Engineer: The site on bacterial ribosomal protein bS6 mixes greasy strand surfaces with charged side chains, so a binder has to cover the former without stranding the latter. Our minibinder changes round by round, each variant compared with the parent sequence, the best so far.

Target: MNPNKRNYKATFILDNRGKEDSVDQIIEGVKKEIAAVHGEVTAVEQLGRRDFVRVTDDKFPAGVYVQVNFSAPAEATAQLHERLRLNDSVYRALVEKA

Starting binder: GIIPITVDGRTFTAFADSEYDIAMPTFFAFMVAGSKASVEQFRRFLRGRVRDERAIEDALDRYRAWRAQ

Structure prediction before any mutation:
């Protein structure tokens, strides 16, 4: 048990269009990013591909939604967001306390 | 920067580079939360955070489309 860690749930919207990586490979990359900020992944749930009903950018008509539960120090969530902004396969990330 | 978005008592954090970039994470937070907020309630929420009318209207178009499902 790590008393300085808190439980989080993140929803990732992944973009694998035109990329050589599979969805599974992208998810492994996200898990490494979580580990890099001293997070520990406790669950992964793939919610599947969701189309946007209306698209204003033809380059992103759909995304793969994945939810990840993890424990991490409180400061880790901001560091995670900073790392993920540089990850071309992650379109959006939303993090909440679990 | 990292912004908080509170929907139906749940607080999400997201990264936003600009006011335009605040509107889209806000839409996604409402969608992930499964919010029942009306289009007008969503507009009012955005106006409290976003001044760019084009960003607001773009997010509203997406919200309307999502609500119509």
């Amino acid at each position: 048990m790590n008393p300085n860690k808190r439980n989080y749930k993140a929803t990732f919207i992944l973009d694998n269009r035109g990329k050589e990586d599979s969805v599974d490979q992208i998810i492994e990359g996200v898990k490494k990013e979580i580990a890099a900020v001293h997070g520990e992944v406790t669950a992964v749930e793939q919610l599947g591909r969701r189309d946007f009903v209306r698209v204003t950018d033809d380059k992103f008509p759909a995304g793969v939604y994945v939810q990840v539960n993890f424990s991490a120090p409180a400061e880790a969530t901001a560091q995670l967001h900073e790392r993920l902004r540089l990850n071309d396969s992650v379109y959006r990330a939303l993090v909440e306390k679990a | 920067g990292i912004i908080p978005i509170t929907v139906d008592g749940r607080t999400f954090t997201a990264f936003a580079d600009s006011e335009y970039d605040i509107a889209m994470p806000t839409f996604f937070a409402f969608m992930v939360a499964g919010s029942k907020a009306s289009v007008e309630q969503f507009r009012r929420f955005l106006r409290g955070r976003v001044r760019d009318e084009r960003a607001i209207e773009d997010a509203l178009d997406r919200y309307r489309a999502w609500r119509a499902q």

Analyst: All structures and outcomes here are computed predictions, not laboratory measurements.

Engineer: We begin with glutamine in place of the binder's Phe15, a strand 2 residue resting against target Glu82 and Arg85. What is the consequence?

Analyst: Enhanced binding is predicted, and Gln15 is carried forward. It lies against target His81 and Arg85 and hydrogen-bonds to Glu82, while binder Ala29 gains contact with target Leu94. An amide probably suits this polar patch better than a phenyl ring.

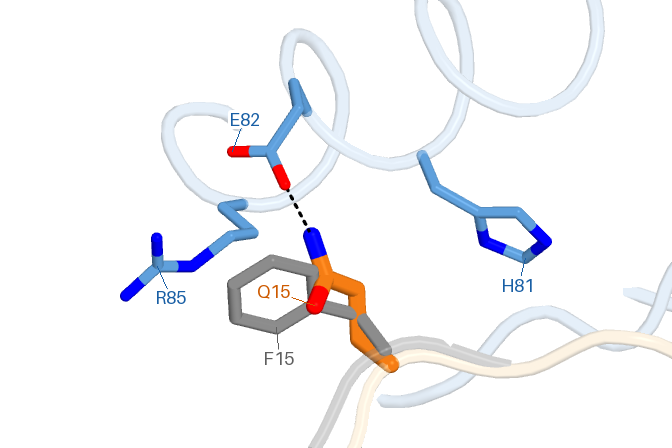
Glutamine in place of Phe15 near target His81, Glu82 and Arg85, with the old side chain gray, the new orange and target residues blue. These views use one predicted model apiece and draw its polar contacts as dashes; the discussion ignores those that don't recur across predictions.

Engineer: Does histidine in place of Val32, which sits in helix 1 against target Thr11 and Leu94, help or hurt?

Analyst: It's a large predicted liability. His32 keeps those neighbors and reaches target Tyr65, but binder Ala29 loses target Leu94. A bigger, polar ring may fit this snug spot poorly.

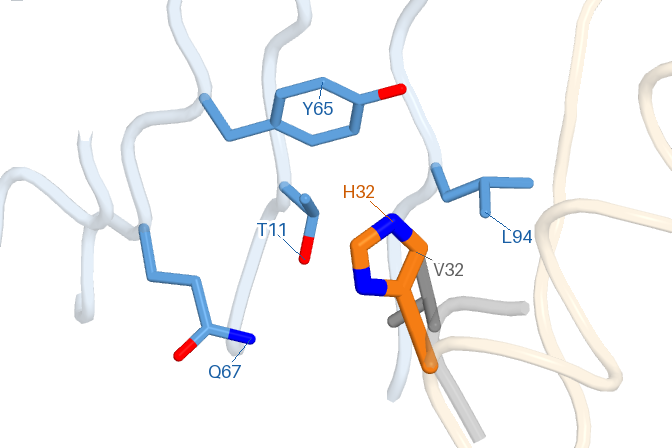
Histidine in place of Val32, with target Thr11, Tyr65, Gln67 and Leu94.

Engineer: Arg10, on strand 2, forms a salt bridge with target Glu96. Would tyrosine in its place bind any differently?

Analyst: Yes, much more weakly in the prediction. No reliable binding arrangement emerges, so its contacts are unknown. Losing the charge pair is a plausible cause.

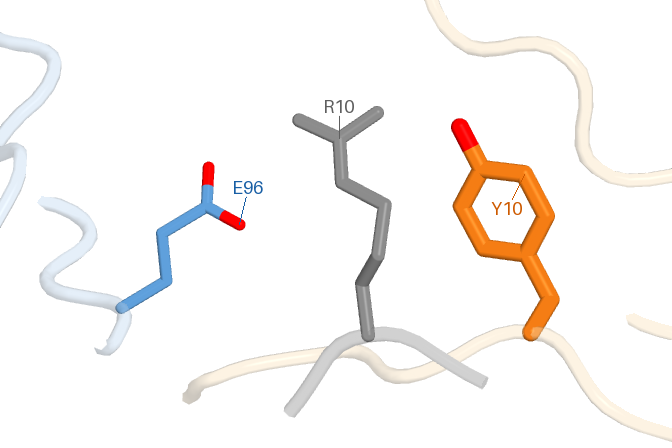
Tyrosine in place of Arg10, overlaid on the parent's pose beside target Glu96.

Engineer: Is proline in place of Phe28 a gain or a loss? That helix 1 ring contacts target Ile13, Tyr65, Arg92 and Leu94.

Analyst: Seemingly a heavy loss, as modelled. The binder shifts, Pro28 retains only target Ile13 and Tyr65, and binder Val32 leaves target Leu94. Proline covers less surface and lacks a backbone amide hydrogen, so it probably disturbs the helix too.

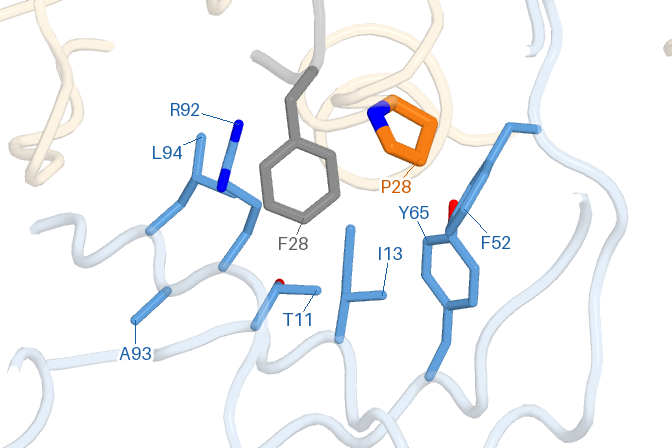
Proline in place of Phe28, with target Ile13, Tyr65, Arg92 and Leu94.

Engineer: What follows from methionine in place of Arg10, the partner of target Glu96?

Analyst: Sharply reduced binding is predicted. Met10 only grazes the glutamate. It is long and flexible like arginine, which suggests that the positive charge is what matters.

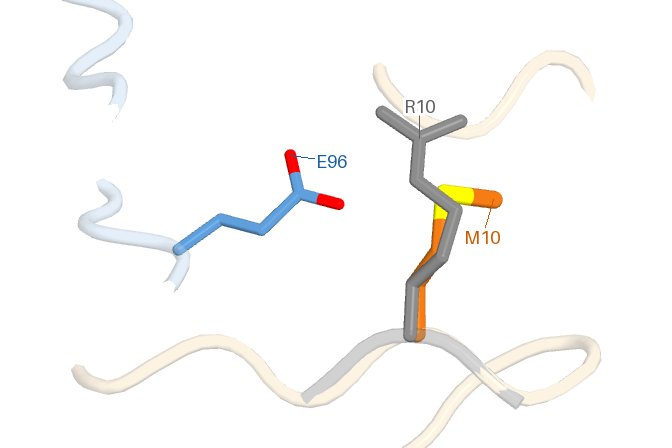
Methionine in place of Arg10, beside target Glu96.

Engineer: Take leucine in place of Phe28, tyrosine in place of Ala29 and histidine in place of Arg62. Phe28 covers the target patch around Ile13, Ala29 touches target Leu94, and Arg62, in helix 3, meets target Phe60. Improvement or liability?

Analyst: A serious predicted liability. Leu28 keeps only target Ile13 and Arg92, Tyr29 stays on Leu94, and His62 meets Phe52. Binder Asp61 gains a salt bridge to target Arg54, while binder Val32 loses target Leu94. Disturbed helix 1 packing could be responsible, but no mutation is isolated.

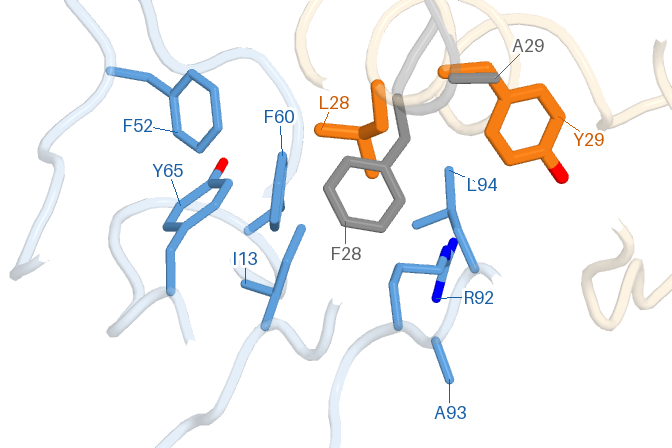
Leucine in place of Phe28 and tyrosine in place of Ala29, with target Ile13, Tyr65, Arg92 and Leu94.

Engineer: Would asparagine in place of Pro25, arginine in place of Lys36 and glutamate in place of Arg62 change binding? Pro25, in helix 1, rests on target Arg92, loop residue Lys36 has no lasting contact, and Arg62 touches target Phe60.

Analyst: Yes, this variant is expected to bind far more strongly, and it becomes the parent sequence. Glu62 forms a salt bridge with target Arg50, lies against Phe52 and Val53, and hydrogen-bonds to the backbone of Val53 and Arg54. Asn25 only brushes the target, and Arg36 stays free. Binder Met24, Met31 and Asp58 gain contact with target Arg92, Arg50 and Arg54, respectively. An acid plausibly suits this arginine-rich area, though the credit belongs to the mutations together.

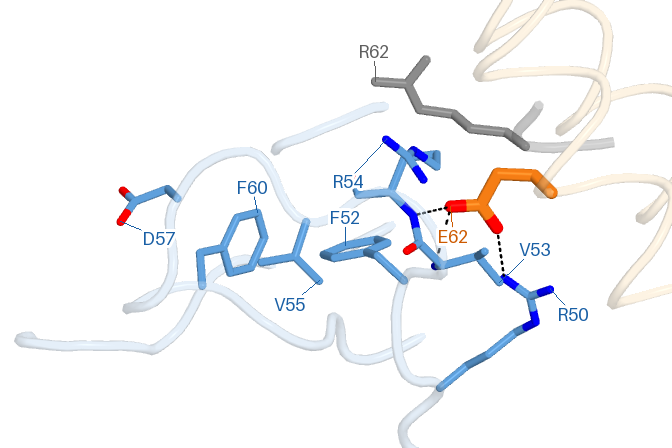
Glutamate in place of Arg62, with target Arg50, Phe52, Val53, Arg54 and Phe60.

Engineer: Gain or loss for phenylalanine in place of Ala29, next to target Leu94?

Analyst: A large predicted loss. Phe29 still touches that leucine and binder Gln15 picks up target His81, but binder Phe28 and Val32 lose target Ala93 and Leu94, respectively. The bulk probably holds the helix off the surface.

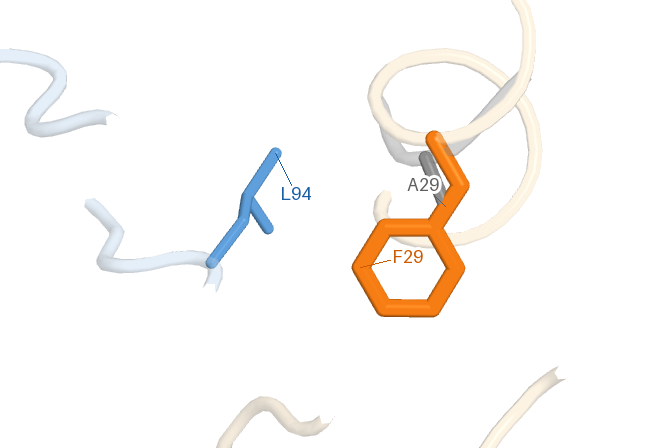
Phenylalanine in place of Ala29, beside target Leu94.

Engineer: Phe28 now spans target Thr11, Ile13, Tyr65, Arg92, Ala93 and Leu94. What does isoleucine in its place do?

Analyst: Predicted binding is essentially unaltered, so the parent stays. Ile28 keeps target Ile13, Arg92 and Leu94. That leucine loses binder Ala29 and Val32 but gains binder Ala14. A branched hydrophobe apparently suffices, though the contacts don't explain why thinner packing costs so little.

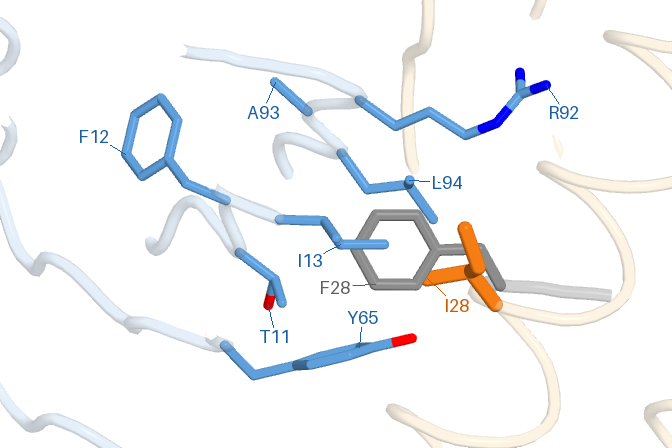
Isoleucine in place of Phe28, with target Thr11, Ile13, Tyr65, Arg92, Ala93 and Leu94.

Engineer: Consider alanine in place of Ile2, arginine in place of Met31 and histidine in place of Glu62. Ile2, on strand 1, touches target Ala78 and His81; Met31, in helix 1, touches target Arg50 and Tyr65; Glu62 holds target Arg50 and the adjoining loop. Do they help or hurt?

Analyst: They're a predicted liability. Ala2 keeps only target His81. Arg31 hydrogen-bonds to target Tyr65 but brings positive charge near Arg50. His62 rests on target Phe52 and Phe60, without the salt bridge or backbone bonds. Binder Met24 and Phe27 also reach those rings, while Gln15 loses its hydrogen bonds. Poorer charge matching may contribute, but the causes can't be separated.

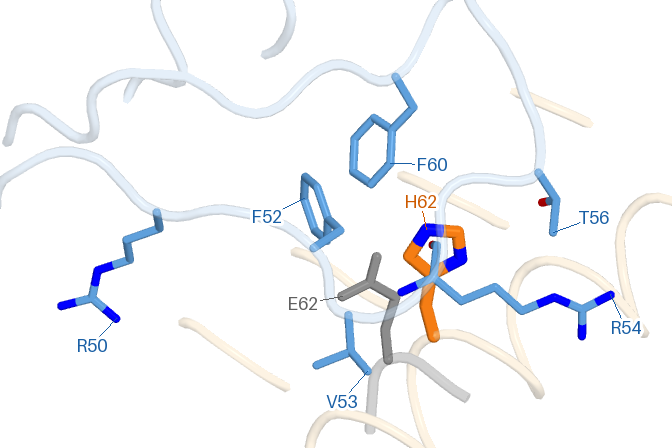
Histidine in place of Glu62, with target Arg50, Phe52, Val53, Arg54 and Phe60.

Engineer: Would glycine in place of Arg10, histidine in place of Phe27 and proline in place of Ala29 make a difference? The old residues respectively pair with target Glu96, skim Arg50 and touch Leu94.

Analyst: Yes, far weaker binding is predicted, with no dependable placement on the target. Removing Arg10 could be enough, judging by earlier rounds, and proline may also strain helix 1.

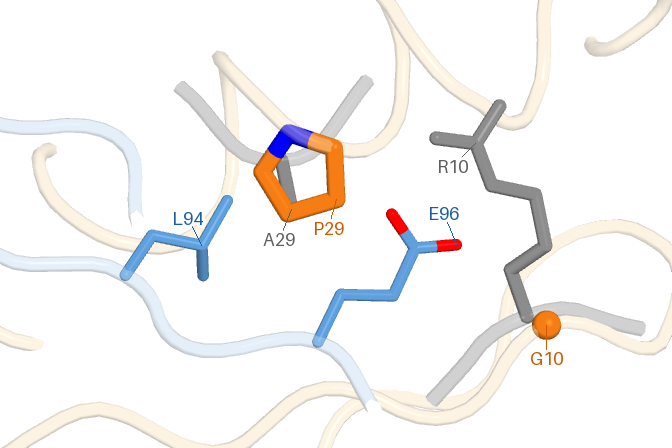
Proline in place of Ala29 and glycine in place of Arg10, with target Leu94 and Glu96.

Engineer: Next come glutamate in place of Gln15, glutamate in place of Gln41 and tyrosine in place of Trp66. Gln15 hydrogen-bonds to target Glu82 and Arg85, Gln41 in helix 2 has no regular partner, and Trp66 in helix 3 grazes target Arg50. Gain or loss?

Analyst: Seemingly a wash in the prediction, so none is kept. Glu15 forms a salt bridge with target Arg85 but sits near the like-charged Glu82, effects that may cancel. Glu41 and Tyr66 engage no more than their predecessors.

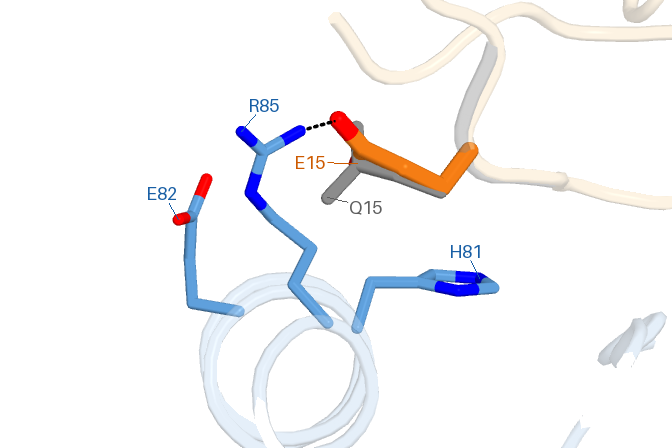
Glutamate in place of Gln15, with target His81, Glu82 and Arg85.

Engineer: And the consequence of tyrosine in place of Trp66 alone, at the fringe of target Arg50?

Analyst: Essentially unaltered predicted binding, and the parent stands. Tyr66 also just skims that arginine, so this position probably contributes little.

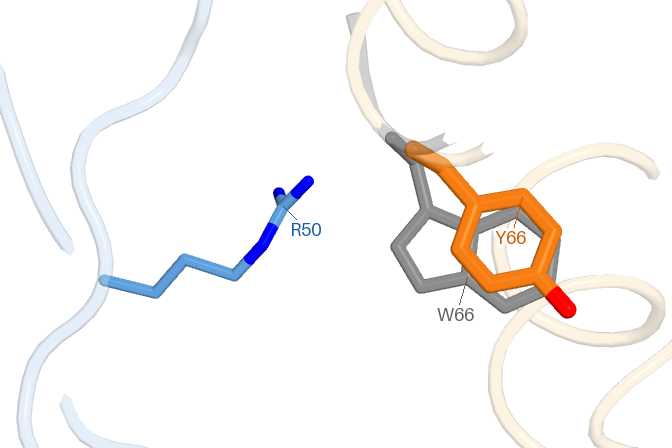
Tyrosine in place of Trp66, beside target Arg50.

Engineer: Do aspartate in place of Ala14, tyrosine in place of Phe28 and arginine in place of Val32 improve binding or harm it? Ala14, on strand 2, brushes target His81, Ala93 and Leu94, while the others cover the patch around target Thr11 and Leu94.

Analyst: They're a major predicted liability. Asp14 remains marginal, Tyr28 keeps only target Ile13 and Arg92, and Arg32 only Thr11. Binder Met24 and Met31 lose their target arginines. Polar groups likely suit this greasy patch badly, though the blame can't be apportioned.

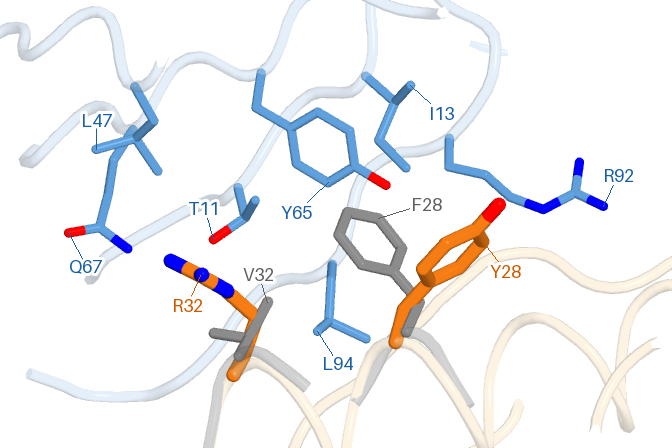
Tyrosine in place of Phe28 and arginine in place of Val32, with target Thr11, Ile13, Tyr65, Arg92 and Leu94.

Engineer: Would glutamine in place of Met31, which lies against target Arg50 and Tyr65, bind differently?

Analyst: No, essentially the same as computed, so methionine stays. Gln31 touches and hydrogen-bonds to target Tyr65, while binder Glu62 loses its salt bridge to target Arg50. The changes may offset each other.

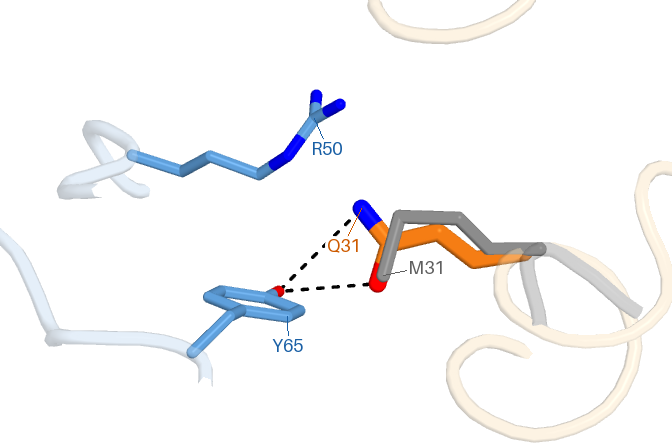
Glutamine in place of Met31, with target Arg50 and Tyr65.

Engineer: On strand 2, take alanine in place of Arg10, asparagine in place of Phe12 and valine in place of Thr13. Arg10 pairs with target Glu96, Phe12 covers target Leu94 and Glu96, and Thr13 hydrogen-bonds to target His81 and, backbone to backbone, Val95. Gain or loss?

Analyst: A steep predicted loss. Ala10 has no stable contact, and Asn12 and Val13 hardly reach the target. Binder Ile2 loses target Ala78, and binder Gln15 its hydrogen bonds. The strand pairing seems to come apart, though losing Arg10 alone might explain the outcome.

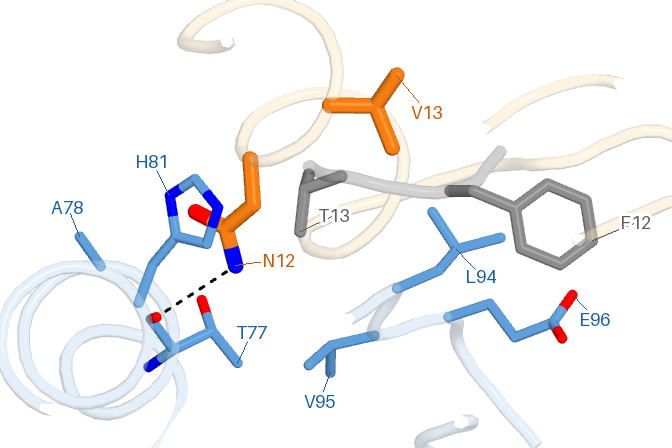
Valine in place of Thr13 and asparagine in place of Phe12, with target His81, Leu94, Val95 and Glu96.

Engineer: Which design comes out best?

Analyst: The round seven design, carrying Gln15, Asn25, Arg36 and Glu62, which is predicted to bind far better than the starting binder.

Final binder: GIIPITVDGRTFTAQADSEYDIAMNTFFAFMVAGSRASVEQFRRFLRGRVRDERAIEDALDEYRAWRAQ

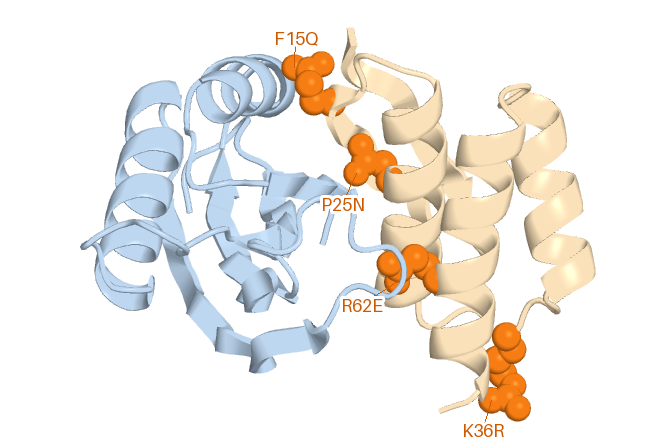
The final complex, with the target pale blue, the binder pale orange and side chains that differ from the start as orange spheres.

Engineer: So what does this target want?

Analyst: The predictions favor a binder strand paired with target Val95, with positive charge at position 10 for target Glu96 and a polar residue at 15 between target Glu82 and Arg85. Binder Phe12 and Thr13 support that pairing, though neither is changed alone.

In helix 1, they favor hydrophobes over the patch around target Ile13 and Leu94: phenylalanine or isoleucine at 28, small alanine at 29 and compact valine at 32. Positions 31 and 66 allow some variation.

The target's arginines appear to welcome acids: binder Asp17 meets Arg85, Asp21 meets Arg92, Asp58 and Asp61 meet Arg54, and Glu62 meets Arg50, although no round isolates their benefit. The predictions argue against removing the charge at 10, proline at 28, bulk at 29, large polar groups at 32 and, more tentatively, positive charge beside target Arg50.